# Side-chain swaps in a minibinder against a Lachnospiraceae tyrosine kinase

The target is a non-specific protein-tyrosine kinase from Lachnospiraceae, or possibly one domain of it. The site considered here combines β-strand residues with surrounding helices and loops.

Target sequence: MKKLDIYKSHNYVLNDAFDQSVMNIHILKKQNGYKSFAICGCEAGDGSTTVAINLAASLATSGWKTILVDGDMRKNNRYKRLNESVSEGLSDYLMNRVRLEDVIYETTTENLYYLPCGELIDNPVRLLCSDKMNTVKETLNNGYDFIIYDMPAVHAAMDAEVVAVTVDAVILVSSIGKTTKKRLVAAANALTGVKANLIGTIVNKVDMKQYADFHGDYDYFQNERYIKNKSKKSSIK

Starting 71-residue minibinder: DDEDDLKKFIKRIERKAKELGYELEIYPLFMLVGVTENSLYLKASLFIAVKDKKGKIYRYKYDFNITVTAD

Predicted structure:
């Protein structure tokens, strides 16, 4: 069977951040039994899909059987997750068109599996609340070490909140310079207000070119001792 | 203000990297410590990579306590 090629980041700092995130998630699994995580953005386009893919890939390369679930079944889902196309997935199972096992794909990343969103539909909330969706959650919890749900943004749709109340933990993603502080706090409160277990936020990469253009010169790297002192303050790992 | 300290630190690093002609990447990872009606309390781990003109890479991590207020 052909293995799907999921797009992954090659950025050094993203890799370091996701290594730390994997460590934190591993601790939560050992201490609390956490397996299922929902990843959602504050706003559409906040980069939650990139976070979900990289987190799932990092868990898988660390040796855990991991499934990435594309939970964004809405029309206008434009985020690239694969270097190739597949047509059937979660929505097709929920609509009784396919068997679940037939829409779970192996990927080129060892230990990483993928459940695509499937046919895009207008109103996925009823399907996300259905008994068949409960069967999906139970089946994946029994078959995988970690389950990562890639969900639409909190401010874009109710889909994330619906899934968030059923998973062990939620990670909220925000983009610096695009999402306001007011909107970020509002999204966090929406999640905690439905009793979802919001365990953290990930702030997506700052656009370094744009940020550098606004802030001018850099005067601290001439002193390696200064940089090392800051690193020693934070070097617990 | 914790957020101001983080912004000033990032600004200083970016300014220095531009002066030296170094490539710079920064990625903040935030962990939630607490939520109130108006605020989030976060621990920020700032992951930094600097690539000098010879291609040598230096990697750093700094931790900050951040309060994000809706107002």
């Amino acid at each position: 069977m052909k293995k799907l090629d999921i797009y992954k980041s090659h950025n050094y700092v993203l890799n370091d951040a996701f290594d730390q995130s994997v460590m934190n998630i591993h601790i939560l699994k050992k201490q609390n039994g956490y397996k299922s995580f929902a990843i959602c953005g504050c706003e559409a386009g906040d980069g939650s899909t990139t976070v979900a893919i990289n987190l799932a890939a990092s868990l898988a390369t660390s040796g855990w059987k991991t499934i990435l679930v594309d939970g964004d079944m809405r029309k206008n889902n434009r985020y690239k997750r694969l270097n190739e196309s597949v047509s059937e997935g979660l929505s097709d199972y929920l609509m009784n068109r396919v068997r679940l096992e037939d829409v779970i794909y192996e990927t080129t990343t060892e230990n990483l599996y993928y459940l695509p969103c499937g046919e895009l539909i207008d109103n996925p909330v009823r399907l996300l609340c259905s008994d068949k969706m409960n069967t999906v959650k139970e089946t994946l919890n029994n078959g995988y070490d970690f389950i990562i749900y890639d969900m639409p943004a909190v401010h874009a749709a109710m889909d994330a909140e619906v899934v968030a109340v059923t998973v062990d933990a939620v990670i909220l993603v925000s983009s610096i310079g695009k999402t306001t502080k007011k909107r970020l706090v509002a999204a966090a409160n929406a999640l905690t207000g439905v009793k979802a277990n919001l365990i953290g936020t990930i702030v997506n990469k700052v656009d370094m070119k744009q940020y550098a253009d606004f802030h001018g010169d850099y005067d601290y790297f001439q002193n390696e001792r200064y940089i090392k002192n800051k690193s020693k303050k934070s070097s617990i790992k | 203000d914790d957020e101001d300290d983080l912004k000033k630190f990032i600004k200083r690093i970016e300014r220095k990297a531009k002066e030296l002609g170094y490539e710079l990447e920064i990625y903040p990872l935030f962990m939630l410590v607490g939520v109130t009606e108006n605020s989030l309390y976060l621990k920020a781990s700032l992951f930094i990579a600097v690539k000098d003109k010879k291609g040598k890479i230096y990697r750093y991590k700094y931790d900050f306590n951040i309060t994000v207020t809706a107002d």

All structures and binding outcomes here were computed, and none was measured in an experiment. Each candidate was made from the best design so far, beginning with a binder that could not be placed reliably on the target. Swaps always refer to binder residues.

## R15Y + F47Q

Combining R15Y in the first helix with F47Q in the second strand weakened predicted binding. Neither version had a dependable pose, so contacts could not explain the result.

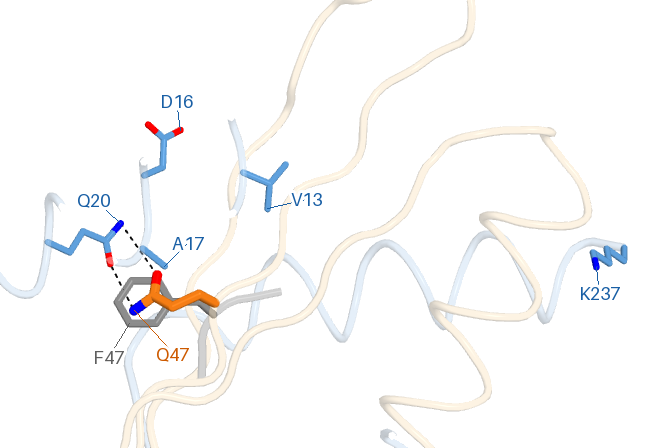
F47Q with target V13, D16, A17 and Q20, showing the old side chain in gray, the new one in orange and target residues in blue. Here and below, any dashes link polar atoms that lie close in one sampled model; the text counts only contacts that most of the models share.

## P28A

The loop swap P28A was predicted to be harmless. The alanine only grazed target I202 and V203, and the starting design stayed in place.

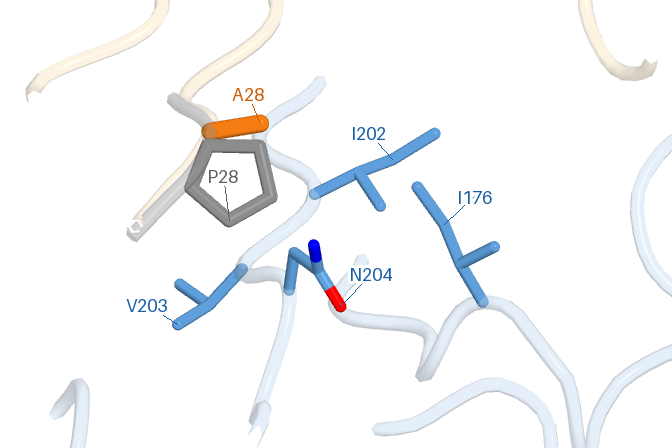
P28A with target I176, I202, V203 and N204.

## R12V + F30L + L32M + F47Y

Predicted affinity decreased with R12V + F30L + L32M + F47Y, spread over the first helix and the first two strands. There was still no trustworthy pose, and no single swap could be blamed.

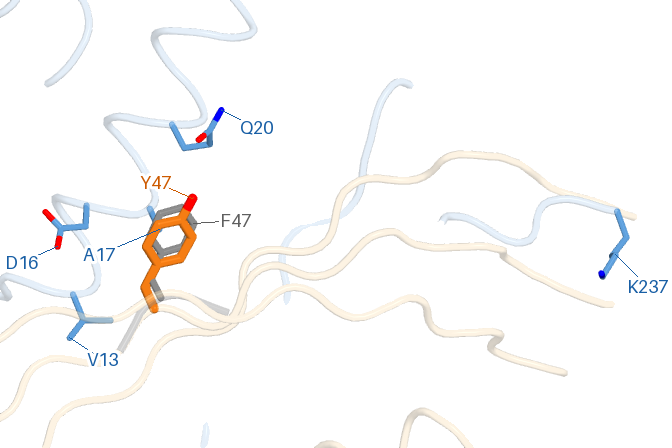
F47Y with target V13, D16, A17 and Q20.

## L20A + V35K + V50L + D71N

Predicted affinity increased with L20A + V35K + V50L + D71N, and all four were carried forward. The binder now had a defined pose. K35, on its first strand, lay against target A188 and T192 and hydrogen-bonded to target N189 and T192.

Lysine plausibly suited this partly polar helix because it offers both a hydrocarbon stem and a hydrogen-bonding tip, which valine lacks. The other three new residues made no lasting target contact, but they may have influenced the fold, so the gain belonged to the set.

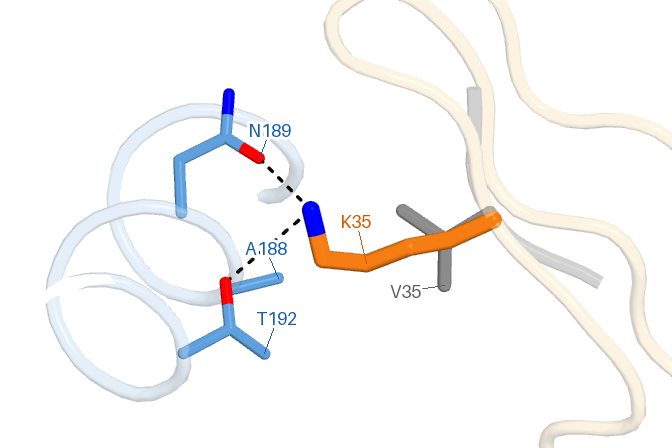
V35K with target A188, N189 and T192.

## P28A on the updated design

In this background, P28A again left predicted binding about the same and was not kept. Where proline had brushed target V203, alanine packed against it and formed a backbone hydrogen bond. The pose shifted, the salt bridge to target K181 passed from binder E3 to D1, and binder M31 lost target N24. These changes may have cancelled out.

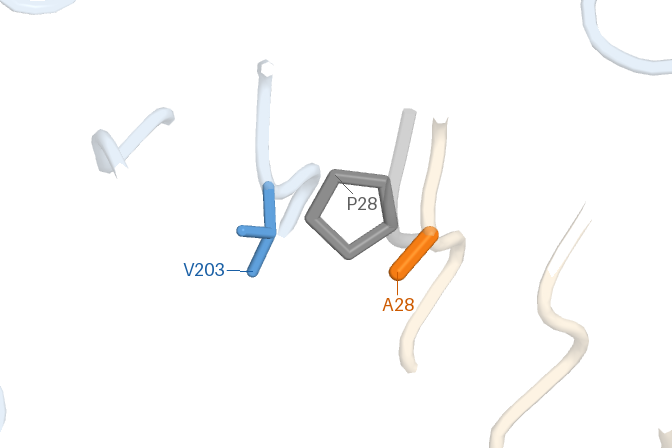
P28A with target V203, the old binder overlaid on the new pose.

## I57Y + A70S

The pair I57Y + A70S was predicted to be harmful. Binder I57, on the third strand, had rested against target Y12, and loop residue A70 against target K182 and V185. Afterward the binder had no reliable placement. Adding hydroxyl groups at these packing positions may have been costly, though neither swap was tested alone.

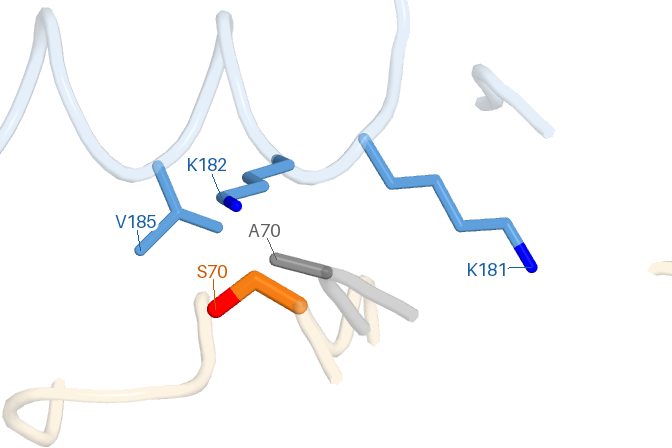
A70S with target K181, K182 and V185.

## E25W

Predicted affinity held steady with the loop swap E25W, which was not adopted. Glutamate had hydrogen-bonded to target N11 and touched target V13. Tryptophan instead packed against target Y12 and V13, while binder M31 lost target N24. Exchanging a polar bond for aromatic packing appeared to be an even trade.

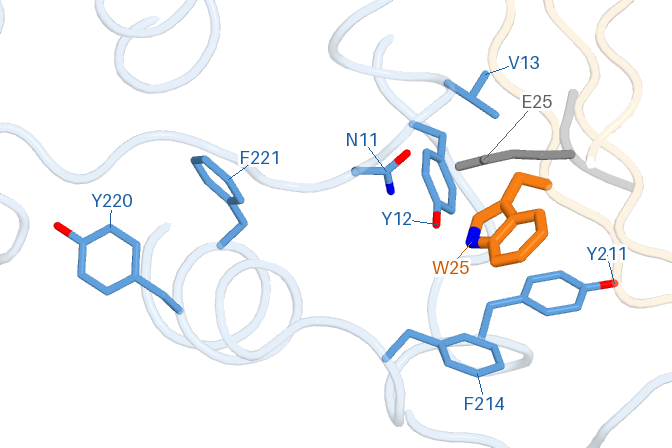
E25W with target N11, Y12 and V13.

## E3G + I26V + L32I + K51R

The candidate carrying E3G + I26V + L32I + K51R had weaker predicted binding, and its pose became uncertain. Previously, binder E3 had formed a salt bridge with target K181, and binder L32 had packed against target L198. Binder I26 had only skimmed target V13, and K51 had no stable partner. Glycine removed the charge and may have loosened the helix, but the other swaps could also have contributed.

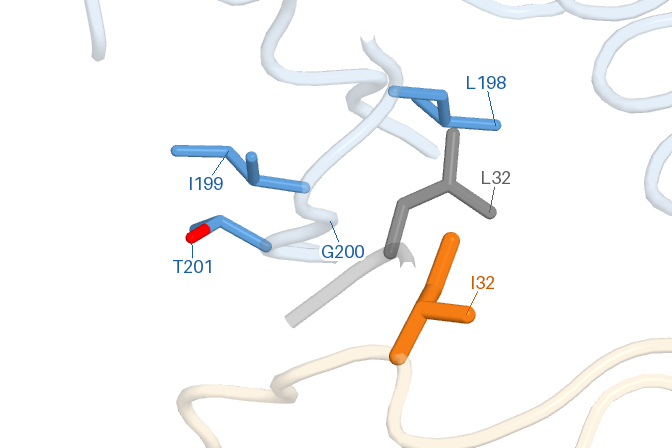
L32I with target L198, I199, G200 and T201.

## L29H

On its own, L29H in the first strand decreased predicted affinity. Leucine had sat against target Q20 and I202, whereas the histidine variant found no convincing pose. This spot probably favored a flexible, nonpolar side chain over a polar ring.

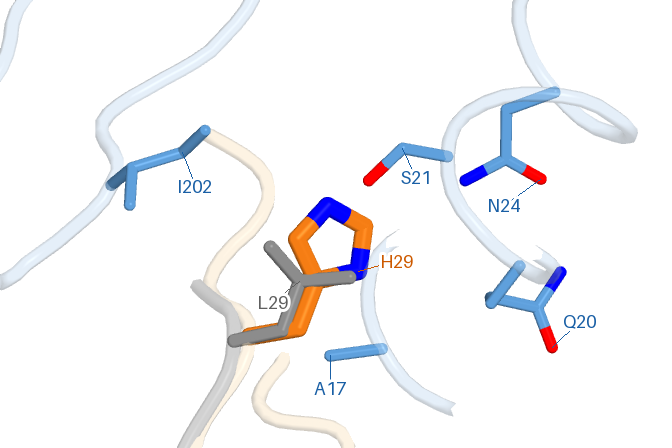
L29H overlaid on the earlier design's pose, with target Q20, S21, N24 and I202.

## E23K + Y27F + P28L

Three loop swaps, E23K + Y27F + P28L, were together predicted to be harmless and were left behind. In a shifted pose, binder F27 kept tyrosine's contacts with target V13, L14 and A17 and added target I202 and K205. Binder L28 made only glancing contact, and K23 made none that persisted. The ring's extra contacts thus came with no net predicted gain.

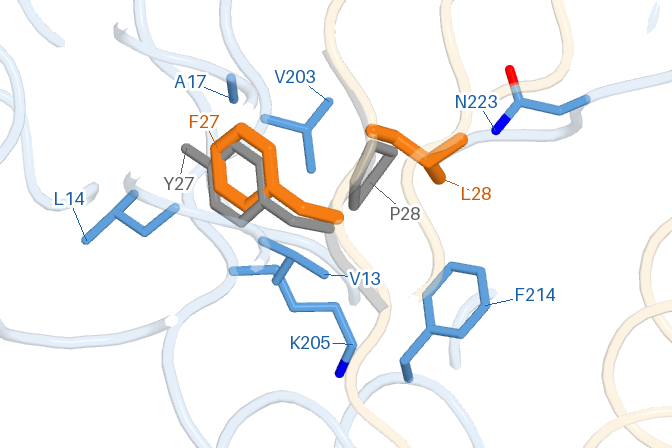
Y27F + P28L with target V13, L14, A17, V203 and K205, the old binder overlaid on the new pose.

## E3D + E25W + L32M + K35T

Predicted binding was weaker after E3D + E25W + L32M + K35T, and the pose was no longer well defined. All four original residues had touched the target. Shortening binder E3 and K35 may have put target K181, N189 and T192 out of reach, while methionine may have fitted target L198 differently. Only E25W had been tried alone, with little effect.

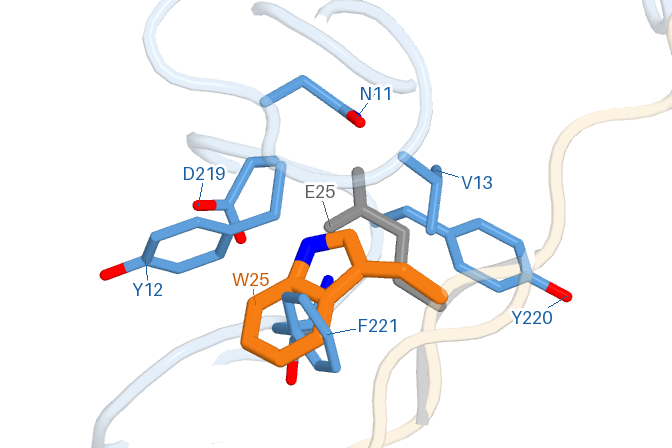
E25W overlaid on the earlier design's pose, with target N11, Y12 and V13.

## F47A

The single swap F47A in the second strand strengthened predicted binding and was kept. Phenylalanine had covered target V13, D16, A17 and Q20, whereas alanine scarcely reached Q20.

The binder settled differently, however. Its P28 gained a backbone hydrogen bond with target V203, its L29 reached target S21, and its Y27 traded target V13 and A17 for V51. The bulky ring may have been preventing a better fit along the target strand.

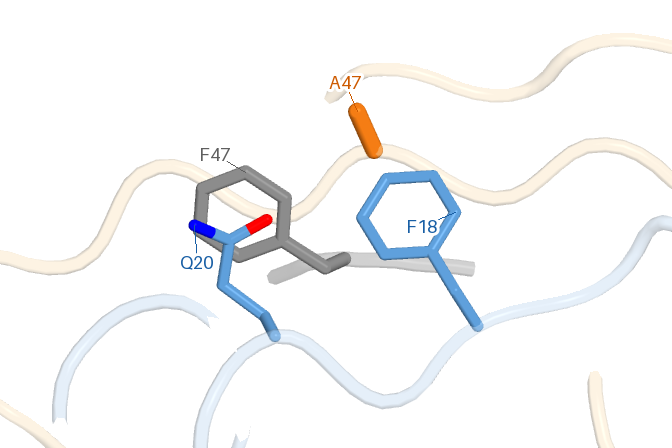
F47A with target F18 and Q20, the old binder overlaid on the new pose.

## S45P + L46H

Also in the second strand, S45P + L46H lowered predicted affinity. Binder L46 had packed against target Q20 and S45 had lightly touched it, but neither replacement held a contact. The pose moved, and new contacts from the binder's helix did not compensate. Proline lacks a backbone NH and may have disturbed the strand, or histidine may have been a poor substitute for leucine.

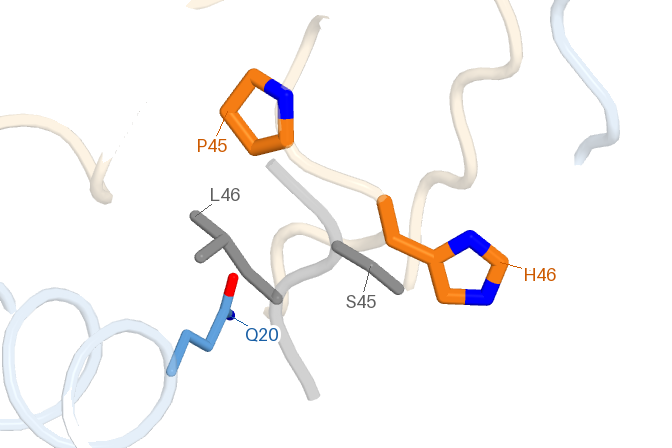
S45P + L46H with target Q20.

## K11F + R15T

The first-helix pair K11F + R15T was predicted to be helpful and joined the best design so far. Binder K11 had contacted only target M208, while F11 reached target M208, Y211 and Y218. Binder L6 also gained target I176.

An aromatic ring probably matched this methionine and tyrosine patch better than a charged side chain. Binder position 15 had no steady partner before or after, though an indirect contribution remained possible.

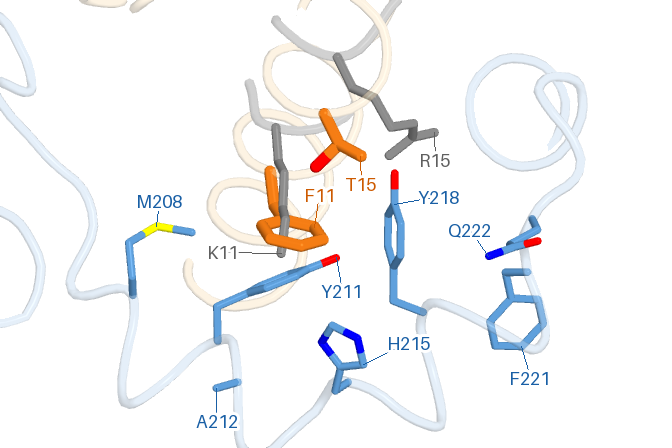
K11F + R15T with target M208, Y211, H215 and Y218.

## E3W + F30L + K53P

With E3W + F30L + K53P, predicted affinity increased, and all three were retained. Binder E3, by then simply resting on target I176, gave way to a tryptophan spanning target S174, K181, L184 and V203. Binder L30 preserved the backbone hydrogen bond to target T201 and the packing against V203, and added packing against T201. Loop position 53 stayed off the interface.

As the pose adjusted, binder D1 formed a salt bridge with target K181, and binder L29 gained a backbone hydrogen bond to target Q20. Broader packing was a plausible cause of the gain, but the swaps were not separated.

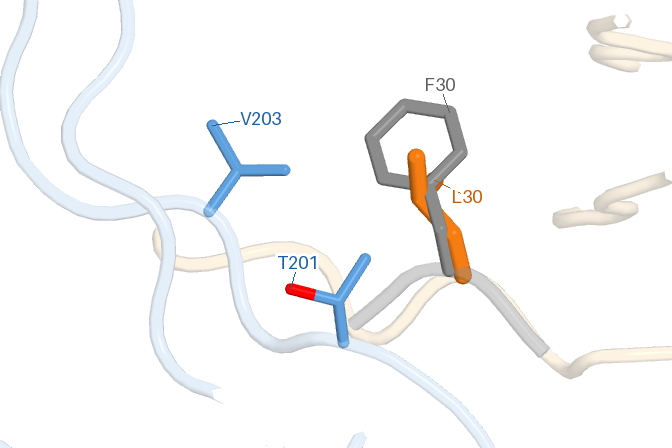
F30L with target T201 and V203.

## P28A + A47F

Pairing P28A with the reversal A47F weakened predicted binding, so neither was kept. Binder A28 made the same contacts with target V203 as proline. Binder F47 regained target V13, D16, A17 and Q20, but the pose shifted: binder W3 lost target S174, and binder L29 lost both target S21 and its hydrogen bond to Q20. Given the earlier single swaps, the restored ring was the likelier cause.

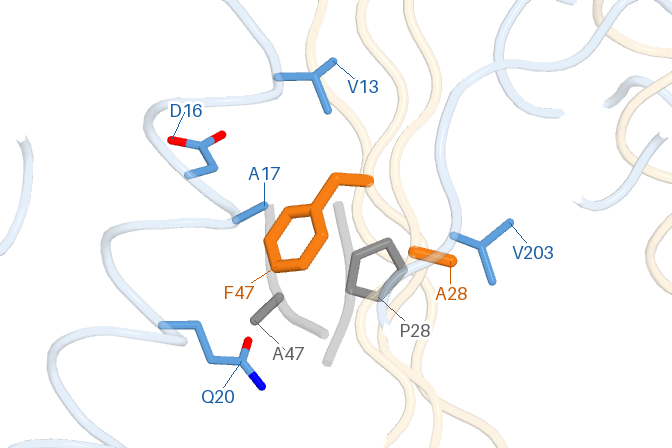
P28A + A47F with target V13, D16, A17, Q20 and V203.

## The best design and what the target favored

The best design carried E3W + K11F + R15T + L20A + F30L + V35K + F47A + V50L + K53P + D71N. Its predicted binding was far stronger than at the start, and its interface was modelled with confidence.

Final sequence: DDWDDLKKFIFRIETKAKEAGYELEIYPLLMLVGKTENSLYLKASLAIALKDPKGKIYRYKYDFNITVTAN

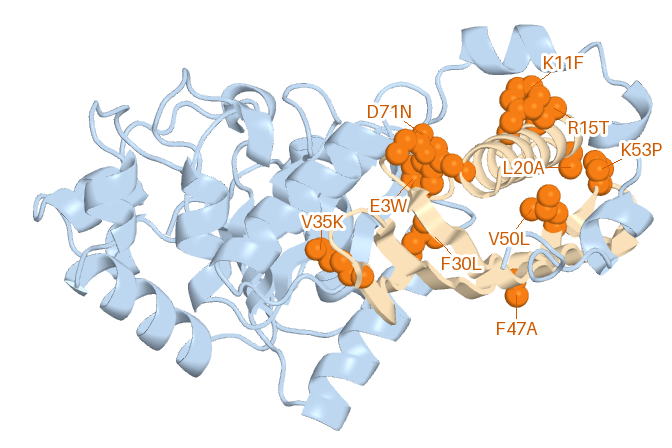
The final complex, with the target pale blue, the binder pale orange and side chains that differ from the start as orange spheres.

The predictions favored backbone pairing from binder P28, L30 and L32 to target V203, T201 and I199, respectively, supported by a nonpolar L29. On the binder's helix, they favored designs with aromatics: W3 near target L184 and V203, and F11 against target M208, Y211 and, in the final pose, H215. Polar contacts completed the interface, with the long K35 side chain reaching target N189 and T192 and acidic binder D1 and E25 pairing with target K181 and K205.

The predictions also preferred a small residue at binder position 47, even though a ring there touched more of the target. They disfavored histidine at binder position 29. Less certainly, because these swaps came in groups, they argued against shortening binder residues 3 or 35, placing proline and histidine at 45 and 46, or adding hydroxyls at 57 and 70.